# Minibinder design against a Liquorilactobacillus hydrocarbon binding protein

A lone tryptophan marked the binding site on this hydrocarbon binding protein from Liquorilactobacillus. Around it lay a largely helical surface of leucines and isoleucines, edged with charged residues. The binder had 66 residues and met the site with two helices.

Target sequence: MDVKLFHELLNNNEHTTLFGYALIRDALLPDLIGDNANILYWSGKKLAREFLLTTETDLPLFFKQANWGDLKKIKNDKKQQIFKLDGAIVTQRIKRTPKADFLLEAGFIAETIQNQRGFISETIIKDIDKRKNAVTFLNQLDPNDPIDPNLVPEQEPFHLTDTPQEESEKD

Starting binder: NIIAKQIEETMKKIKEVTEKLRKVEEEIQAAPEPNPELEKQFDELLEEFLELAAELLILVQAFLAQ

Predicted complex (target, then binder):
Amino acid sequence: MDVKLFHELLNNNEHTTLFGYALIRDALLPDLIGDNANILYWSGKKLAREFLLTTETDLPLFFKQANWGDLKKIKNDKKQQIFKLDGAIVTQRIKRTPKADFLLEAGFIAETIQNQRGFISETIIKDIDKRKNAVTFLNQLDPNDPIDPNLVPEQEPFHLTDTPQEESEKD
Amino acid sequence: NIIAKQIEETMKKIKEVTEKLRKVEEEIQAAPEPNPELEKQFDELLEEFLELAAELLILVQAFLAQ
Repeated sequence: MDVKLFHELLNNNEHTTLFGYALIRDALLPDLIGDNANILYWSGKKLAREFLLTTETDLPLFFKQANWGDLKKIKNDKKQQIFKLDGAIVTQRIKRTPKADFLLEAGFIAETIQNQRGFISETIIKDIDKRKNAVTFLNQLDPNDPIDPNLVPEQEPFHLTDTPQEESEKD
Repeated sequence: NIIAKQIEETMKKIKEVTEKLRKVEEEIQAAPEPNPELEKQFDELLEEFLELAAELLILVQAFLAQ
């Protein structure tokens, strides 16, 4: 995957339509993968190895730039972190797709934290609140299972803040 | 319509890759110990899945813009 292309996309004001996004994410892909939903979790982990985020604040910023929603860390322990995901796109997905999954996001969180903390990490979807239109992720680190240093991604860090113009366009 | 034919072909490839992923995942789960060759095959299939999913997004957006 060519990360330089995605840097160019961060500077581009052209966006996918909500309809086109929903057609892929919430209709076509779920139908094609069937009951193999774990593929999305593993795919999220693989994306995080390619879009390597090295700074703690990069994870919420990536979610915002990728239009995955507004991600907030609401609890942070040595062994556990809890994230809340909400925002307009999350609301639309929950309302339009009763069985909306967030496994791609969970996998991305797990691998990003694993790369940042140096220990094996997994993330589960703890709750999907259909009244508040929010998703709760539980990330668990295993302090007895350090990652193999030879498995650390060799990718260049993906820099979300190389484009100051995006902040001015947001407000 | 060329874009519609490309969408159909891409969807077919995604379905094939997801079935291969299911089978390799089952072999990994059934293995008595970690098997590096199976893990490599799984990673390669995931790469293919991600590339096909990205291609499908591009093709669907192009189709809707016609």

All structures and binding effects here came from computation, not measurement. Each round mutated the incumbent, the best design so far, and was compared with it.

Round 1. R to Y at position 22 and D to N at position 43 left predicted binding about level with the incumbent. R22 had rested against target N36, whereas the tyrosine also reached I39 and W42 and hydrogen-bonded to the backbone of I33 and N36. N43 lost the aspartate's salt bridges to target K46 and R49. Gain and loss may have cancelled, and neither mutation was kept.

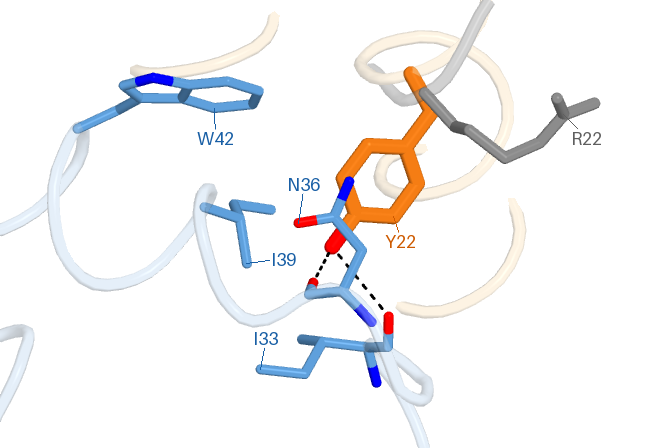
R to Y at position 22 near target I33, N36, I39 and W42, with the old side chain gray, the new one orange and target residues blue. Only one of the repeated predictions is pictured each time, with dashes for its possible hydrogen bonds; a bond that most other predictions lack is treated as absent in the text.

Round 2. With L to F at position 46 and E to M at position 47, predicted recognition of the target deteriorated sharply. Binder L46 had lain against target W42 and K46, and E47 had formed a salt bridge with that lysine. The variant could not be placed reliably, so crowding by the ring and loss of the charge were only possible explanations.

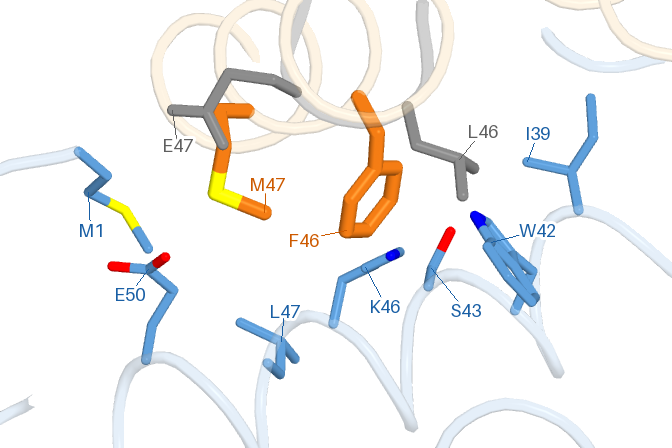
L to F at position 46 and E to M at position 47, near target W42, S43 and K46.

Round 3. Swapping R to L at position 22 and L to E at position 50 gave a weaker predicted binder. R22 had touched target N36, while binder L50 had nestled against target S43, K46 and L47. No dependable bound structure emerged, but a carboxylate plausibly suited that leucine's niche poorly.

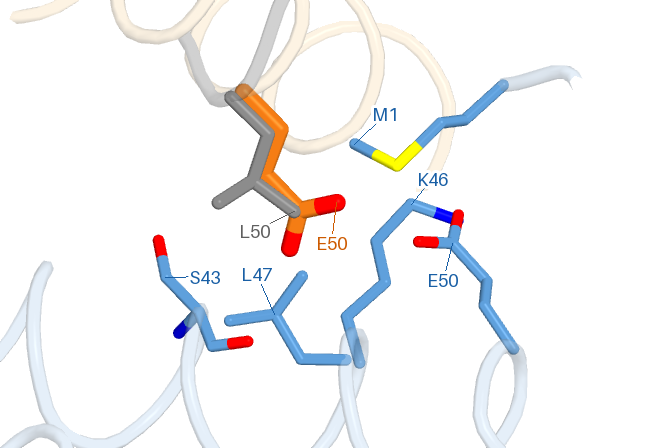
L to E at position 50, near target S43, K46, L47 and E50.

Round 4. The variant with T to V at position 18 and R to A at position 22 was predicted to engage the target more strongly, and became the incumbent. Valine gave up the threonine's hydrogen bonds to target L32 and N36 but lay against I33, N36 and I39. Alanine only grazed N36. A wholly nonpolar side chain may have suited the two isoleucines better, though the mutations were not tested separately.

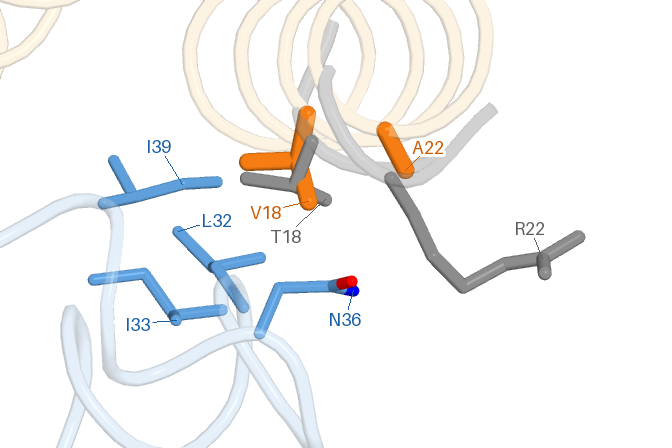
T to V at position 18 and R to A at position 22, near target L32, I33, N36 and I39.

Round 5. After T to V at position 10 and Q to N at position 61, the modelled complex held about as well as before. Position 10 made no lasting target contact either way. The shorter amide at 61 kept the hydrogen bond to target T16 but lost the packing against it. The incumbent stayed.

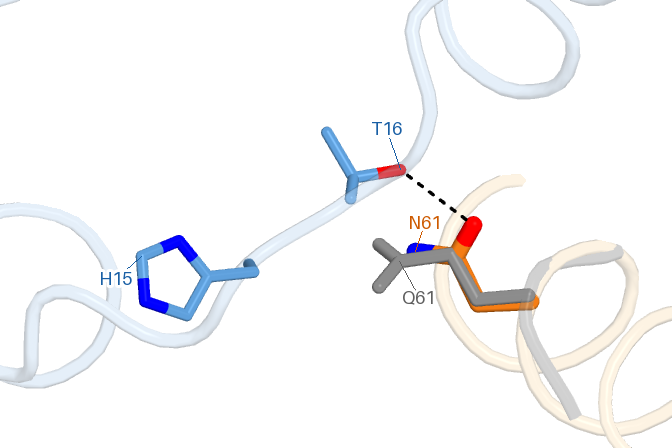
Q to N at position 61, near target H15 and T16.

Round 6. F to M at position 49 and V to A at position 60 sent predicted binding far below the incumbent. Binder F49 had covered target I33 and I39, and V60 had met I24. The variant's placement was uncertain, but both replacements were smaller and probably left these hydrophobic surfaces less well covered.

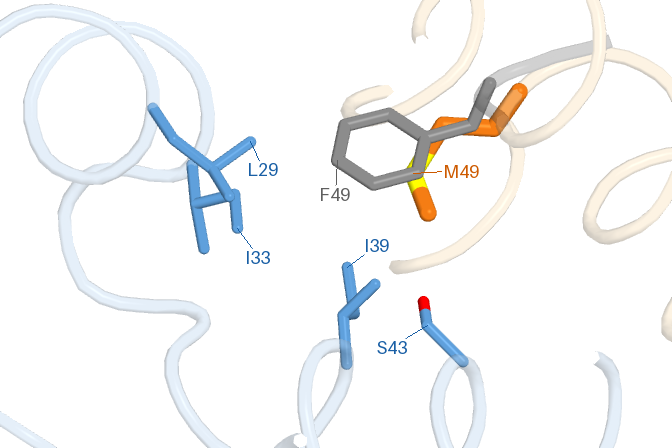
F to M at position 49, near target L29, I33, I39 and S43.

Round 7. When F to L at position 42 and E to P at position 47 were made, predicted recognition declined. The leucine still touched target W42. Proline remained against target K46 but lost the glutamate's salt bridge to it and a hydrogen bond to the backbone of target M1. Binder D43 also lost its bridge to K46. Proline lacks a backbone NH and may have disturbed the helix as well.

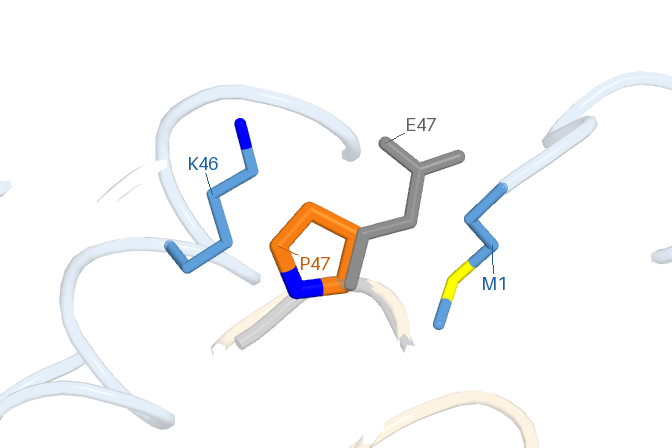
E to P at position 47, near target M1 and K46.

Round 8. Swapping in V to Y at position 18 and Q to W at position 61 produced a much weaker predicted binder. V18 had fitted against target I33, N36 and I39, and Q61 had hydrogen-bonded to T16. Either large ring might have been hard to accommodate, and with no trustworthy model of the complex the cause stayed open.

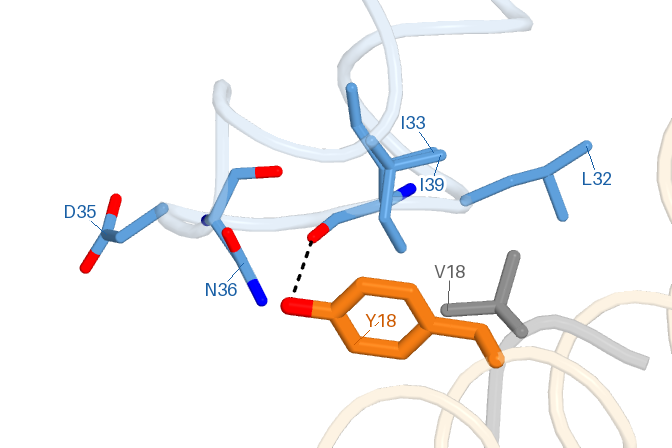
V to Y at position 18, near target L32, I33, N36 and I39.

Round 9. The variant with F to M at position 49 and L to Q at position 56 engaged the target far less strongly in the prediction, and had no well-defined placement. Binder F49 had contacted target I33 and I39, and L56 had contacted I24 and L28, an oily patch ill suited to an amide. This second large drop with methionine at 49 suggested that the ring mattered, although it was never changed alone.

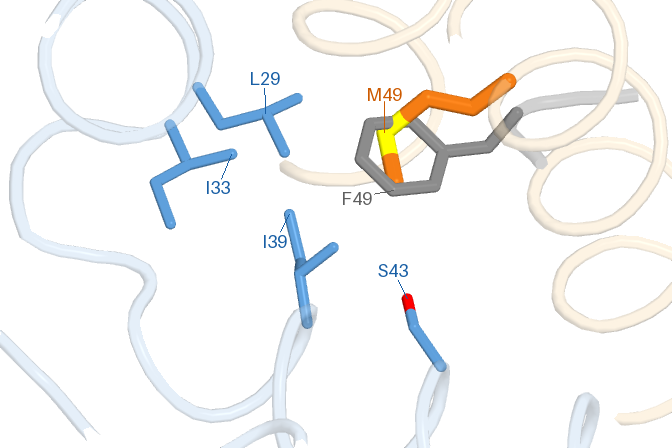
F to M at position 49, with target L29, I33, I39 and S43.

Round 10. Owing to E to D at position 47 and L to R at position 57, the modelled complex weakened. Aspartate kept the salt bridge to target K46 but lost the hydrogen bond to M1. L57 had only brushed target T16 and I24, while arginine lay against I24, bringing charge to a nonpolar spot. Binder M11 also lost contact with target L28. Any of these could have contributed.

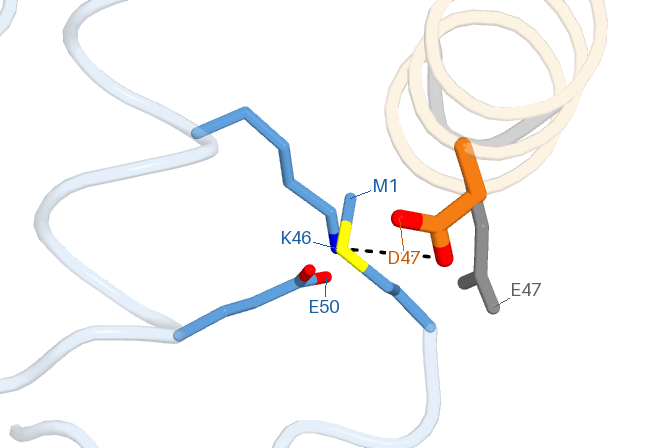
E to D at position 47, near target M1, K46 and E50.

Round 11. L to I at position 56 and L to Y at position 64 brought predicted binding steeply down. Binder L56 had sat against target I24 and L28, and L64 against F19. Isoleucine branches closer to the backbone and tyrosine is larger, so shape may have mattered, but the bound model was too uncertain to tell.

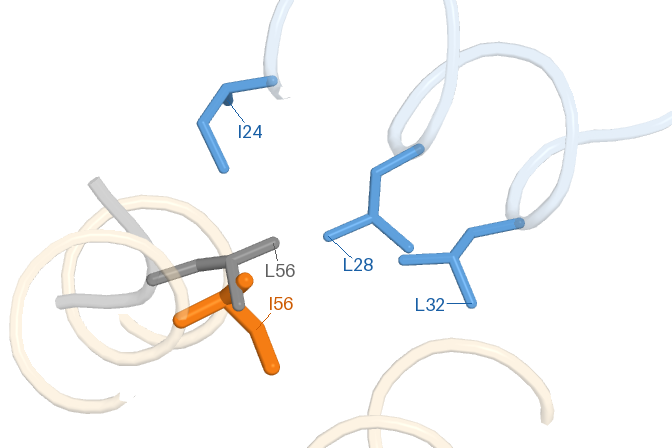
L to I at position 56, near target I24, L28 and L32.

Round 12. With E to Q at position 47 and L to F at position 50, recognition was predicted to deteriorate. Phenylalanine kept the leucine's contacts with target M1, S43, K46 and L47. Glutamine offered K46 a hydrogen bond in place of a salt bridge, and binder D43 lost its bridges to K46 and R49. A new bridge from binder K15 to target D31 apparently did not compensate.

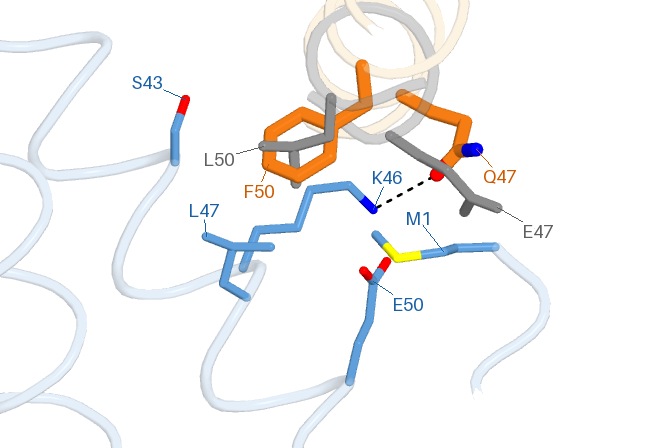
E to Q at position 47 and L to F at position 50, near target M1, S43, K46 and L47.

Round 13. Swapping V to G at position 18 and L to Y at position 64 left a far weaker predicted binder, with no reliable placement. Glycine removed the side chain that had met target I33, N36 and I39, and it tends to destabilize helices. Tyrosine again replaced the leucine beside target F19, so either mutation could have been responsible.

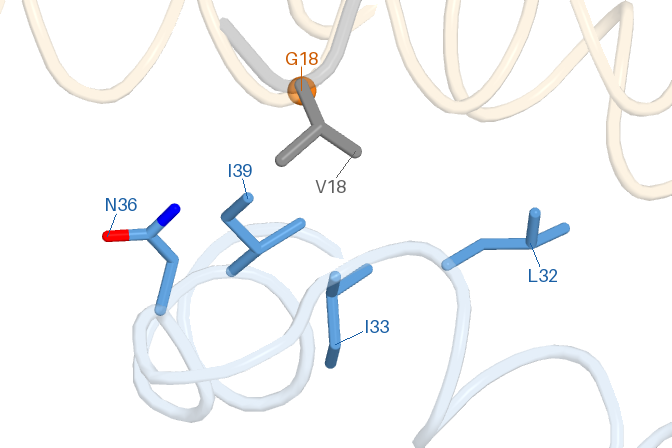
V to G at position 18, near target L32, I33, N36 and I39.

Round 14. The variant with L to E at position 46 and A to S at position 53 was predicted to engage the target less strongly. Glutamate still touched target W42 and K46, but lost S43 and formed no salt bridge. Serine, like alanine, lay against target L29. Both put polar groups on nonpolar surfaces, which probably carried a cost.

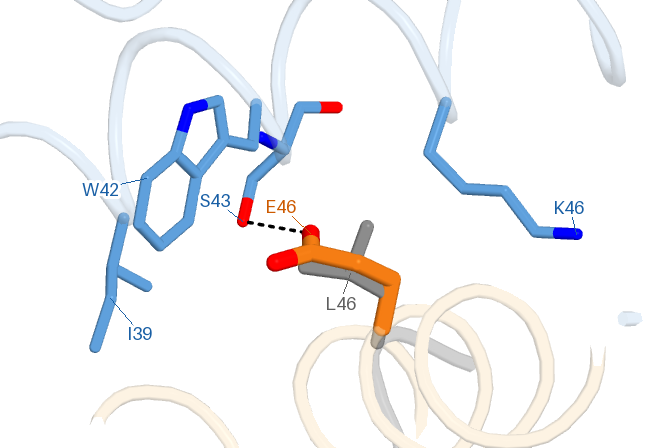
L to E at position 46, near target I39, W42, S43 and K46.

Round 15. Owing to L to S at position 57 and Q to Y at position 61, the modelled complex strengthened greatly, and both mutations entered the incumbent. Q61 had reached only target T16. Tyrosine spread across T16, G20 and I24 and hydrogen-bonded to the backbone of T17 and Y21, with the glycine presumably letting the ring lie close. Serine, like the leucine before it, only skimmed I24. It may have made room for the ring, so credit belonged to the pair.

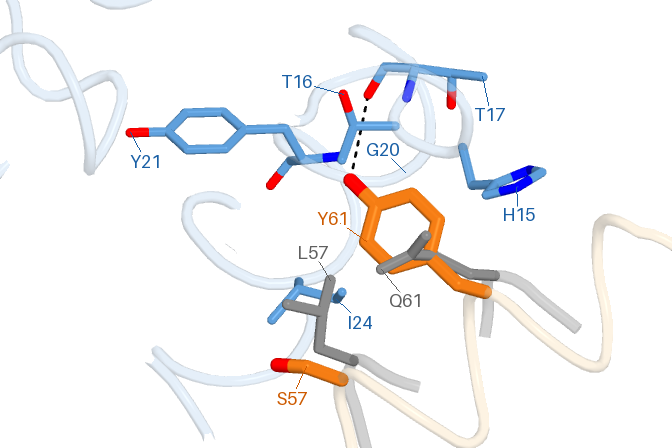
Q to Y at position 61 and L to S at position 57, near target T16, T17, G20, Y21 and I24.

Round 16. E to W at position 25 and A to F at position 54 left predicted binding roughly flat. Tryptophan touched target W42, as glutamate had. Phenylalanine reached target F6, where alanine had made no lasting contact. The contacts did not explain why the added packing brought no gain, and neither mutation was kept.

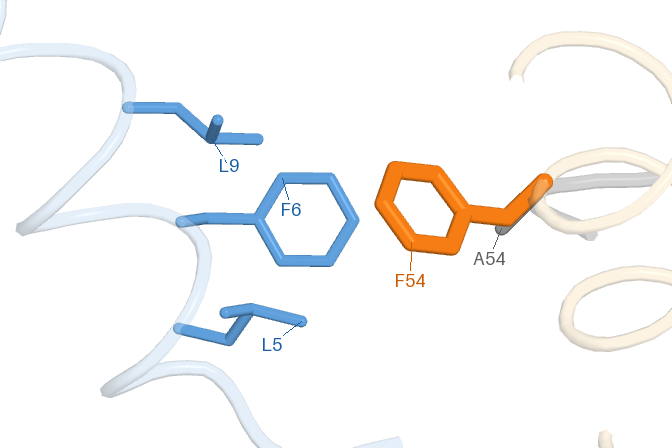
A to F at position 54, near target L5, F6 and L9.

Round 17. With K to R at position 15 and A to M at position 22, predicted recognition improved, and both were kept. K15 had hardly reached target L32, whereas arginine lay against it and formed a salt bridge with D31. Methionine extended from the alanine's marginal contact with target N36 to cover N36, I39 and W42. Together these gains apparently outweighed small losses, including the hydrogen bond from binder Y61 to target T17.

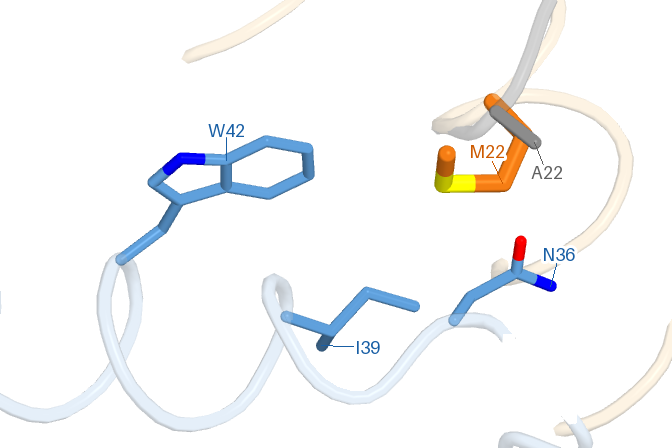
A to M at position 22, near target N36, I39 and W42.

The best design combined the mutations of rounds 4, 15 and 17. It was predicted to bind far better than the starting binder, and its interface was modelled with confidence.

Final binder: NIIAKQIEETMKKIREVVEKLMKVEEEIQAAPEPNPELEKQFDELLEEFLELAAELSILVYAFLAQ

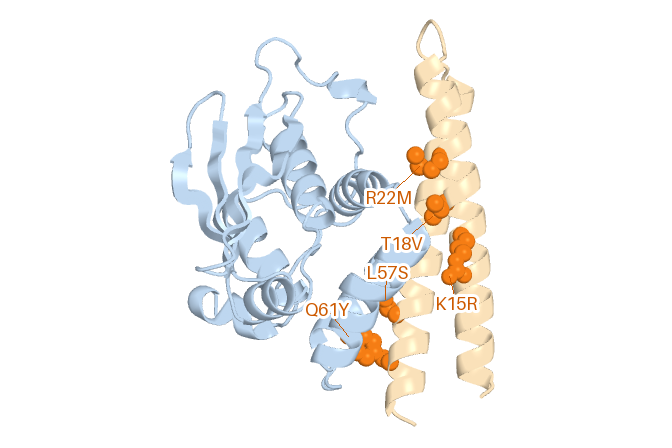
The final complex, with the target pale blue, the binder pale orange and side chains that differ from the start as orange spheres.

The predictions favored a continuous hydrophobic face with polar contacts at its edges, though every inference rested on paired mutations. On the binder's first helix, that meant M11 and I14 against target L32, a compact valine at 18 against I33 and I39, methionine at 22 reaching W42, and arginine at 15 pairing with D31. On the second helix, binder F42, L46, F49 and L50 covered the target from I33 to L47, while L56, V60 and L64 met target L28, I24 and F19. Tyrosine at 61 over target G20, together with a small residue at 57, gave the largest gain. Acidic side chains at binder positions 43 and 47 complemented target K46 and R49, with glutamate present at 47 in every design that advanced.

The predictions argued against polar or charged groups at binder positions 46, 50 and 56, tyrosine or glycine at 18, methionine at 49, proline at 47 and tyrosine at 64. Extra aromatic bulk at 25 and 54 offered no predicted benefit.